The target is the (S)-ureidoglycine aminohydrolase cupin domain-containing protein from Hyphomicrobiales.

Target sequence: MTGNPDAAMRLHRLGAAAEPPEESAPRPDRVIEGSPSFRTHVHYEAPDGRLFAGVWEATPGAWRVAYEEWEWCRLRSGRCVVTPDGGEPTTLGPGDAMVLEPGFTGVWSVIEPCAKDFVVMLPPEADEA

Starting nanobody, numbered sequentially along its chain: DVQLVESGGGLVQPGGSLRLSCAASGFTFSNYRMGWFRQAPGKEREFIGSISSRQGSPFYAVSEKGRFTISRDNSKNTLYLQMNSLRPEDTAVYYCAAGFPFSRRYYFDYWGQGTLVTVSS

Folding the sequences together gives this model.
Amino acid sequence: MTGNPDAAMRLHRLGAAAEPPEESAPRPDRVIEGSPSFRTHVHYEAPDGRLFAGVWEATPGAWRVAYEEWEWCRLRSGRCVVTPDGGEPTTLGPGDAMVLEPGFTGVWSVIEPCAKDFVVMLPPEADEA
Amino acid sequence: DVQLVESGGGLVQPGGSLRLSCAASGFTFSNYRMGWFRQAPGKEREFIGSISSRQGSPFYAVSEKGRFTISRDNSKNTLYLQMNSLRPEDTAVYYCAAGFPFSRRYYFDYWGQGTLVTVSS
Repeated sequence: MTGNPDAAMRLHRLGAAAEPPEESAPRPDRVIEGSPSFRTHVHYEAPDGRLFAGVWEATPGAWRVAYEEWEWCRLRSGRCVVTPDGGEPTTLGPGDAMVLEPGFTGVWSVIEPCAKDFVVMLPPEADEA
Repeated sequence: DVQLVESGGGLVQPGGSLRLSCAASGFTFSNYRMGWFRQAPGKEREFIGSISSRQGSPFYAVSEKGRFTISRDNSKNTLYLQMNSLRPEDTAVYYCAAGFPFSRRYYFDYWGQGTLVTVSS
């Protein structure tokens, strides 16, 4: 190899993917409404598996969430509502962004089919301090 | 259905080398991070290291001291573990694991049945 091959491996475009997306859904016992389904492209994963970035899509429905991760995300398209337990709903449309902190509990509701860019960071394992 | 099948285990003398393989099927291998774990008799399962899904970037447990090399061949749906300078304390059942990166840290959705490595004179 010539030049700096490590430099090329350090840039990761979001949105363009060669592999098919991973398809999934919320656990059935967490579904509140509809039959939501997910399609996920992970474009970047840090070597230790604690930080990743990509694009996520969801069909309409509602489900309960409990975050152990930190997440930043921005909607590309669609409309959703995220409601903290005991709190007021927050509506997001294209261009809107939010941070969800570890310990967040509440409901995701997808009103119109959504796509979002995300960055997720997991807390350290207990034995990695 | 998802399957992870480890192979290459066996008896090896101290100081020797061994290469383990993990053949994967039933999922899009290139989308998954892959990991190696081991469990010695009477001990908790121990993380050895992992390799990222798209970038193929290995990450090793701090305790691993540079004797092991993780690699993957996405065209063959195969994960590898090269182990050098083996010691009797490396005796364990070695497990392959696969996890979709969007899930929890070091969380692996699928696990193999394991392959036994015995390091003994």

All structures and effects on binding described here are computer predictions, not measurements.

The first step puts R54Y in the binder's CDR2 and F102A, S103M and R105N in CDR3, and computed binding goes down. Losing two arginines could be costly against a target rich in acidic residues, but neither design docks reliably enough to test that idea. The starting design remains the running best.

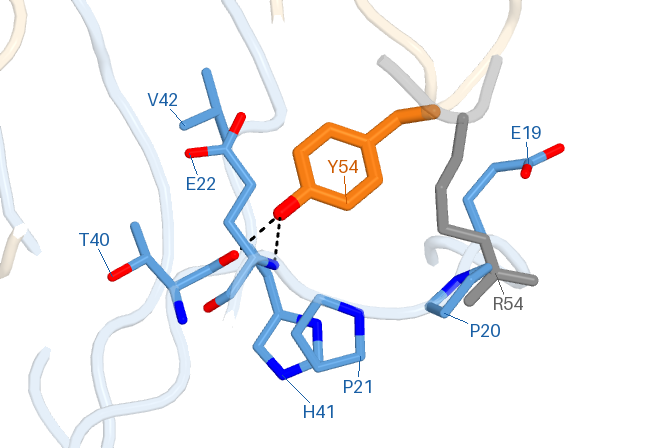
R54Y near target E19, E22, T40 and V42, with the old binder laid onto the new pose, the old side chain gray, the new one orange and target residues blue. Dashes in these pictures mark polar contacts in a single prediction; a bond that most other predictions lack is treated as absent in the text.

With T28S and N31Y in CDR1, the nanobody is predicted to bind worse. One swap removes a methyl group, and the other replaces a small amide with a large aromatic ring. The binder's placement is uncertain before and after, so no contact explains the loss.

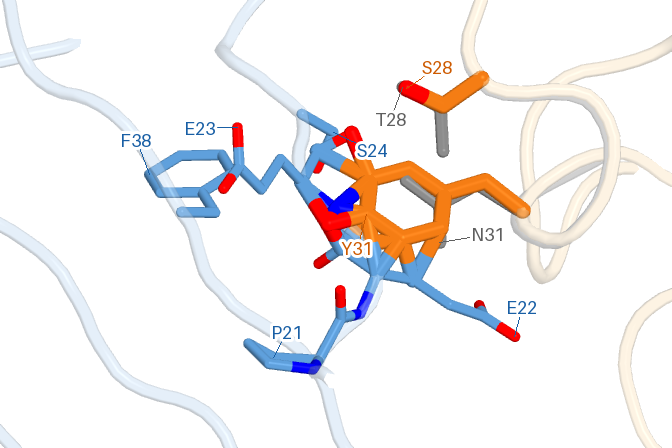
N31Y and T28S near target P21, E22, E23, S24 and F38, with the old binder laid onto the new pose.

Next come P101I and Y106L in CDR3, and predicted affinity decreases. The loop loses proline's backbone constraint and a tyrosine ring in exchange for two branched hydrophobic side chains. No dependable binding mode emerges, and the pair is dropped.

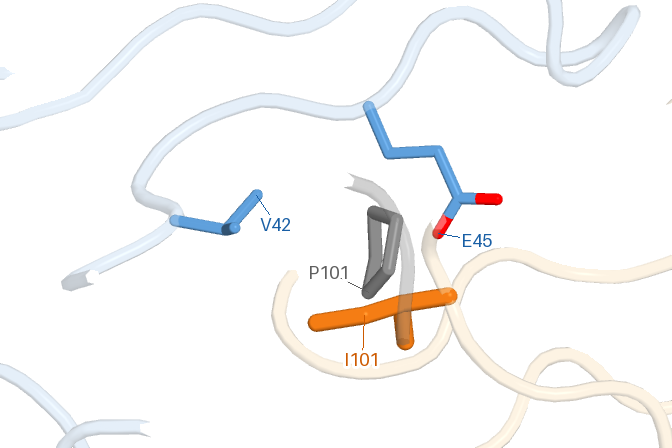
P101I beside target V42 and E45.

Pairing Q55S in CDR2 with Y106N in CDR3 makes computed binding go down. Both positions receive smaller polar side chains, but their partners on the target, if any, cannot be identified.

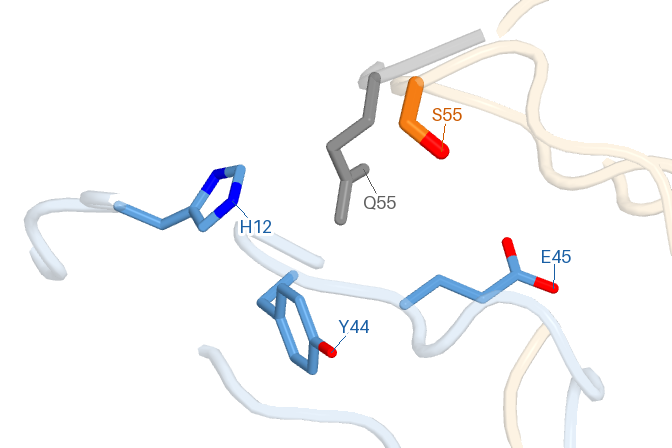
Q55S with target H12, Y44 and E45.

A step across all three loops, N31H, Q55N, S103M and Y106E, gives a design predicted to bind worse. The new glutamate might be unwelcome near an acidic surface, though with the docking unresolved this is only a guess.

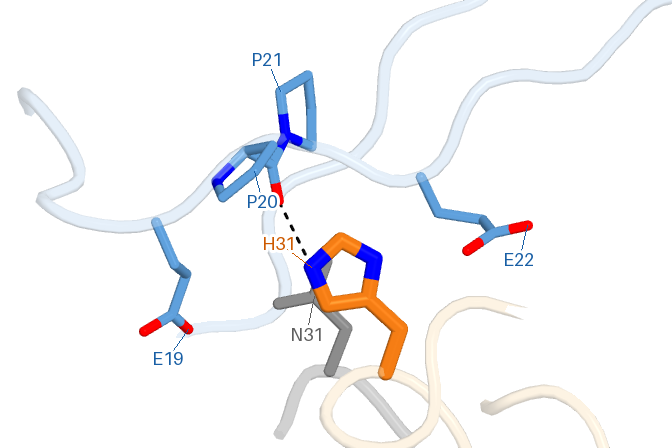
N31H alongside target E19, P20, P21 and E22.

When S53Y in CDR2 joins F100S, P101Y and Y106N in CDR3, predicted affinity decreases. These swaps redistribute the binder's aromatic rings, removing them at 100 and 106 and adding them at 53 and 101. The rearranged loops find no clear place on the target.

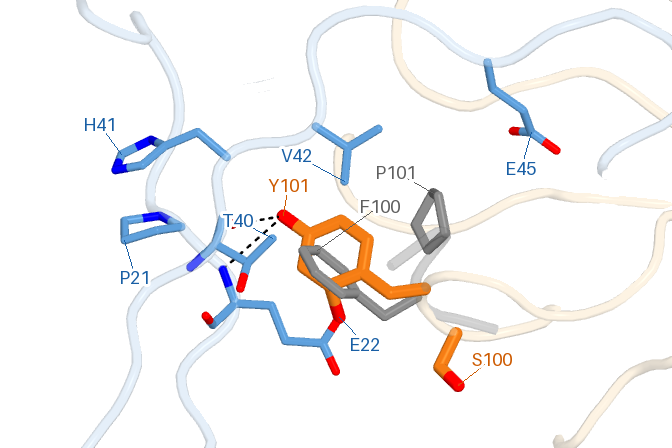
P101Y and F100S near target E22, T40, V42 and E45.

The swaps R33N in CDR1 and S52H in CDR2 send computed binding down. They remove a positive charge and enlarge a small polar residue, with no trustworthy contacts to show which matters. The running best is still the starting design.

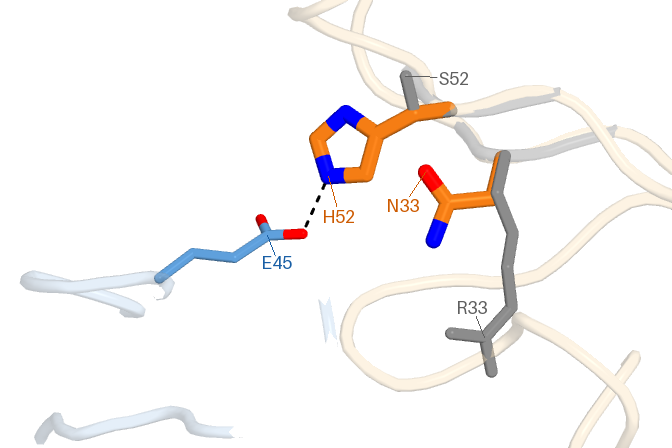
R33N and S52H near target E45, with the old binder laid onto the new pose.

CDR3 now takes P101A, F102L, Y106L and Y107E, and the nanobody is predicted to bind better. It also settles into a pose that can be interpreted. Binder A101 rests against target F52, while binder L102 reaches target F52, F118 and V120, a hydrophobic patch on the strands. A plausible reading is that a small residue followed by leucine lets the loop fit this patch and shield it from water.

The other two swaps look less helpful: binder L106 only grazes target E125, and binder E107 sits near target E68, where like charges should repel. No swap is tested alone, so none can take the credit. All four enter the new running best.

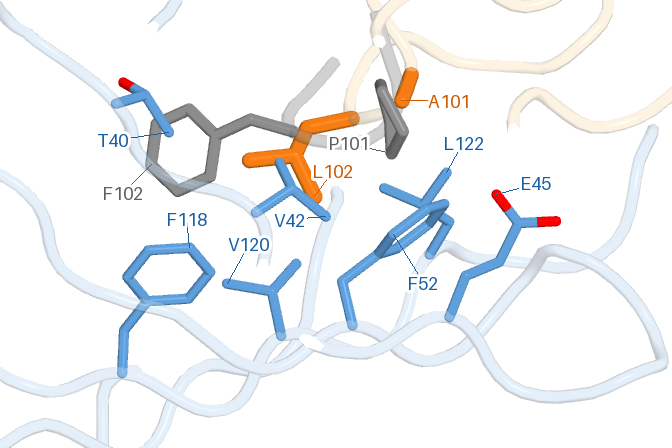
F102L and P101A with target V42, F52, F118, V120 and L122.

On this background, S52Y in CDR2 and A101I in CDR3 decrease predicted affinity. Before the swaps, binder S52 hydrogen-bonds to target E45 and binder A101 touches target F52; afterwards, the pose is uncertain. Both replacements are bulkier, so crowding or loss of the serine's bond could be responsible. Neither is kept.

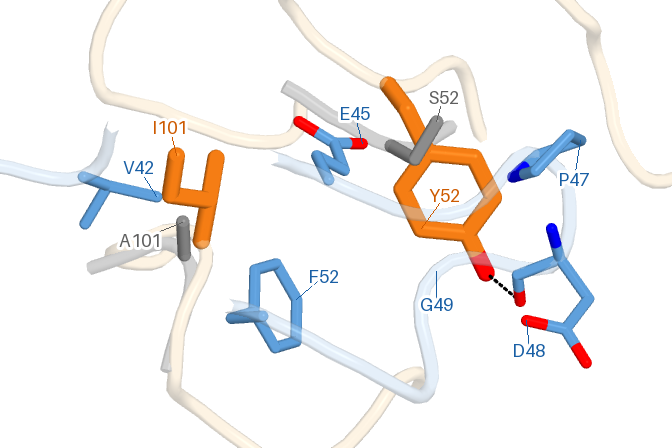
S52Y and A101I among target V42, E45, P47, D48 and F52.

With Q55F, A101F and L106H, computed binding goes down sharply. In the running best, binder Q55 lies against target E45 and P47 and makes hydrogen bonds with that glutamate, including one to its backbone. Phenylalanine has no side-chain group for such bonding, and a second ring at binder position 101 may be too large beside target F52. The variant has no reliable placement to confirm either explanation, and it is set aside.

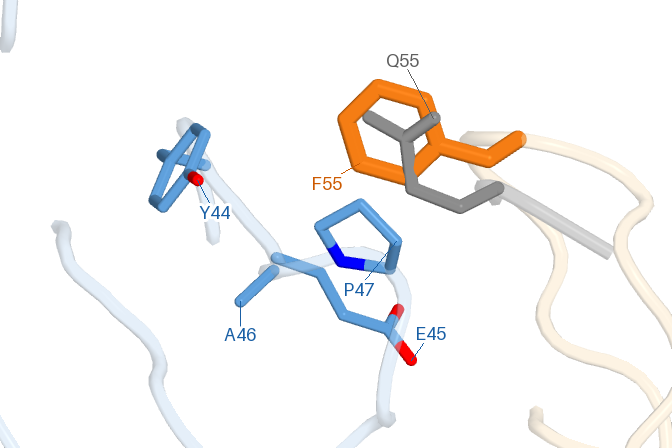
Q55F beside target Y44, E45, A46 and P47.

The CDR3 pair F100P and L106I is predicted to bind far worse, and the docking becomes ambiguous. Binder F100 normally lies across target E22 and T40. Proline removes that broad contact surface and restricts the backbone just ahead of binder A101 and L102. It seems the likelier culprit, since binder L106 hardly meets the target at this stage, but the two swaps are not separated.

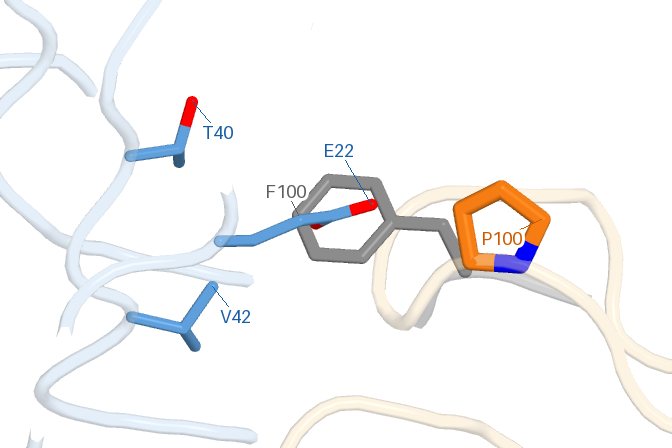
F100P with target E22, T40 and V42.

Combining N31Y, S52R, Q55F and A101L decreases predicted affinity. Here the binder keeps a definite, though shifted, pose. Binder Y31 trades asparagine's bond to the backbone of target P20 for contact with target E22 and V42, including a bond to the latter's backbone. Binder R52 gives up serine's bond to target E45 for a salt bridge with target E125. Binder F55 still touches target E45 and P47 but lacks glutamine's hydrogen bonds, and binder L101 stays on target F52.

The shift also reaches unchanged residues. Binder R54 gains a salt bridge with target E19, but binder S53 and R105 lose hydrogen bonds to target E45 and D48, respectively, and binder R104 approaches the like-charged target R30. Attractive new contacts need not add up to a better interface: here they may fail to repay the bonds lost around target E45. The running best is unchanged.

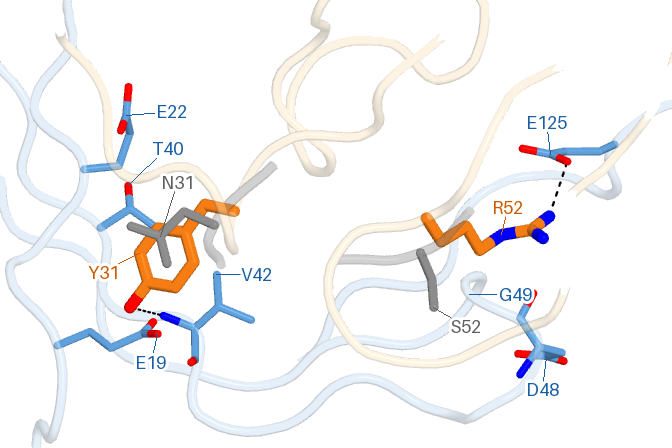
N31Y and S52R with target E22, V42, G49 and E125.

Two CDR2 swaps, S57T and F59H, make computed binding go up. Binder T57 preserves serine's hydrogen bond to the backbone of target P47, and its packing moves from target D48 to that proline, a reasonable partner for the added methyl group. Binder F59 had leaned on target E125 and E128; histidine keeps the first contact and adds a hydrogen bond to it. Either change could account for the gain, and both are carried forward.

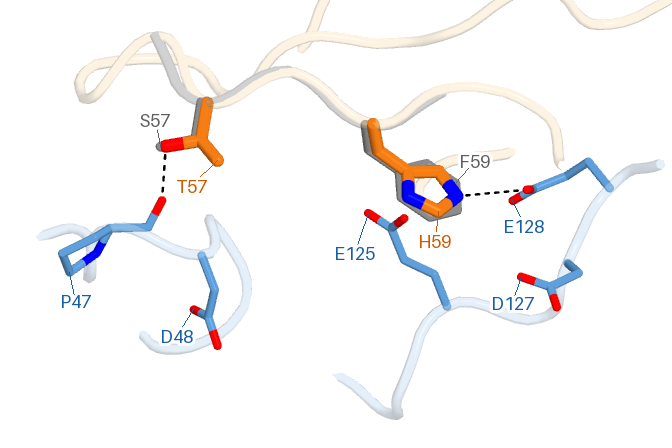
F59H and S57T near target P47, D48, E125, D127 and E128.

After Y32L, T57D and F100M, predicted affinity decreases steeply and the pose is no longer well defined. Binder Y32 both touches and hydrogen-bonds to target E22, and leucine lacks its hydroxyl. Methionine replaces the binder ring that covers target E22, T40 and V42. Aspartate brings negative charge to the contact with target P47, next to the acidic target D48. Any of these could hurt, and all are discarded.

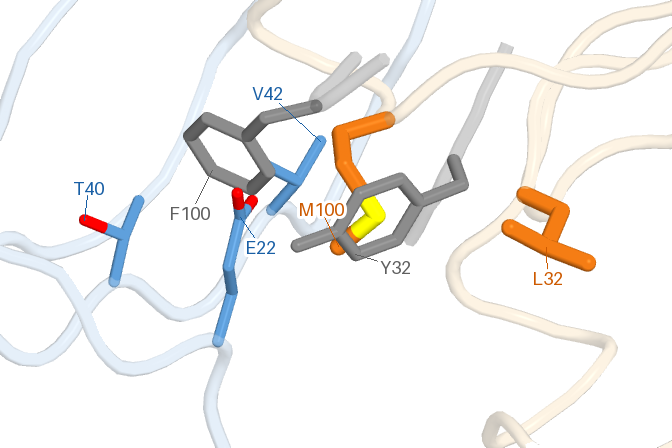
F100M and Y32L beside target E22, T40 and V42.

A design carrying S30R, Y32N, Q55L and L102I is predicted to bind much worse and cannot be placed with confidence. The swaps alter binder S30, Y32 and Q55, which hydrogen-bond to target E19, E22 and E45, respectively. Binder L102 sits against target V42, F52 and F118, where isoleucine, branching closer to the backbone, may fit differently despite being similarly hydrophobic. The loss cannot be assigned to one position, and the running best stands.

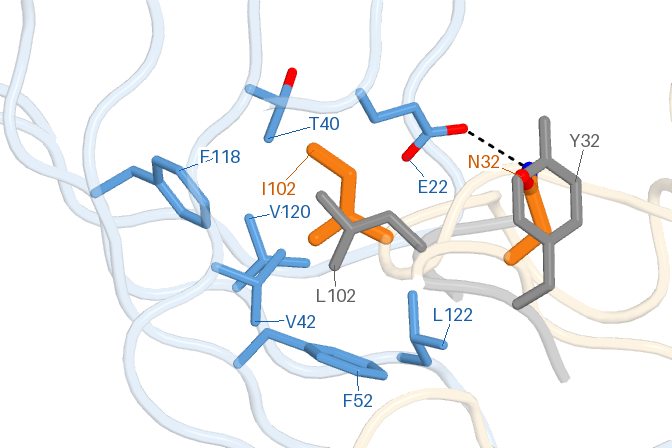
L102I and Y32N with target E22, V42, F52, F118 and V120.

Under S53H, R54N, F100Y and L102N, computed binding goes down by a large margin, with no convincing pose. In the running best, binder S53 and R54 both hydrogen-bond to target E45, and the arginine also bonds to the backbone of target V42. Besides altering this pair, the step adds a hydroxyl to binder F100 and puts a polar amide where binder L102 meets the hydrophobic patch. Burying polar groups without partners is generally costly and may contribute here. None of the swaps is retained.

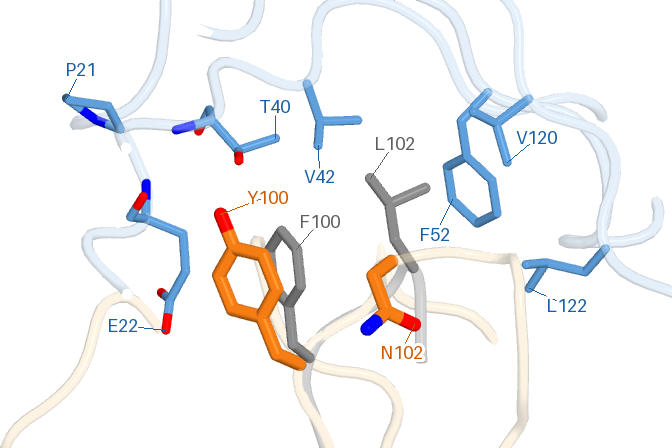
L102N and F100Y near target E22, T40, V42, F52 and V120, with the variant laid onto the earlier design's pose.

With Q55S and H59F in CDR2 and G99R in CDR3, predicted affinity increases. Binder G99 had no stable contact, whereas arginine forms a salt bridge with target E125, and the unchanged binder R33 now does so too. The restored binder F59 gives up histidine's hydrogen bond and lies along target E125, A126 and D127. Binder S55 loses glutamine's bonds to target E45 but bonds to the backbone of target P47. Nearby, binder T57 stops packing against that proline, and binder R54 moves its packing from target E19 to V42.

Paired arginines on a glutamate offer an appealing explanation, though G99R is never isolated. Context seems to matter as well: Q55S appeared earlier in a losing combination, and H59F reverses part of a winning one. All three swaps are kept.

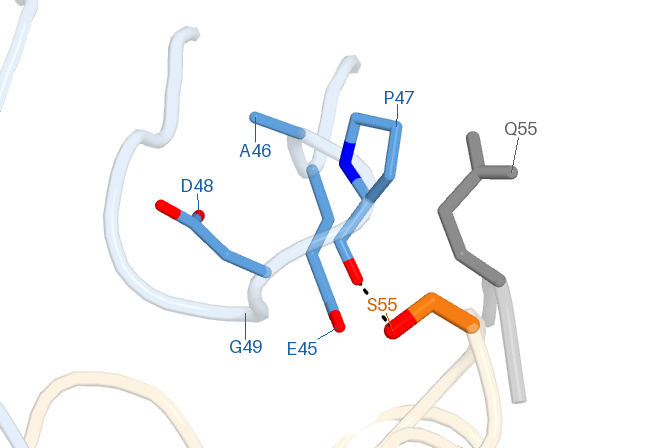
Q55S beside target E45, A46, P47, D48 and G49.

This design is the best overall, differing from the start by Q55S, S57T, G99R, P101A, F102L, Y106L and Y107E. It is predicted to bind far better than the starting nanobody, with moderate confidence in the modelled interface.

Final sequence: DVQLVESGGGLVQPGGSLRLSCAASGFTFSNYRMGWFRQAPGKEREFIGSISSRSGTPFYAVSEKGRFTISRDNSKNTLYLQMNSLRPEDTAVYYCAARFALSRRLEFDYWGQGTLVTVSS

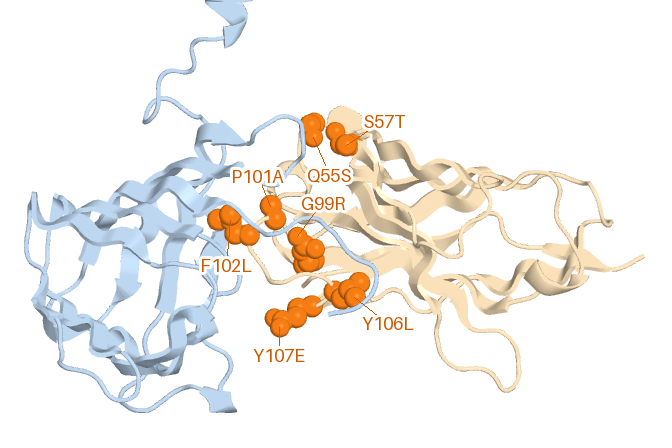
The whole final complex, with the target pale blue, the binder pale orange and side chains that differ from the start as orange spheres.

Against this target, the predictions favor a compact hydrophobic contact surrounded by partners for acidic residues. In the binder's CDR3, that means phenylalanine at 100 over target E22, T40 and V42, a small alanine at 101 against target F52, and leucine at 102 on target F52, F118 and V120.

Around that center, they favor hydrogen-bond donors and well-placed positive charges. Binder S30, Y32 and S53 offer hydroxyls to target E19, E22 and E45, while binder N31, R54, S55 and T57 bond to the target's backbone. Binder R33 and R99 pair with target E125, and binder R104 with target E68. Binder F59, R105 and L106, along with framework residues F47, A61 and V62, line the target's C-terminal tail.

The combinations to avoid, on these predictions, enlarge binder position 101, replace binder F100, L102 or Y32, or put bulky side chains at binder 52, 53 or 55 near target E45. Adding arginine is not enough by itself, since designs with it at binder 30 or 52 fare worse. Because every step changes several residues, these preferences are inferences from groups of swaps.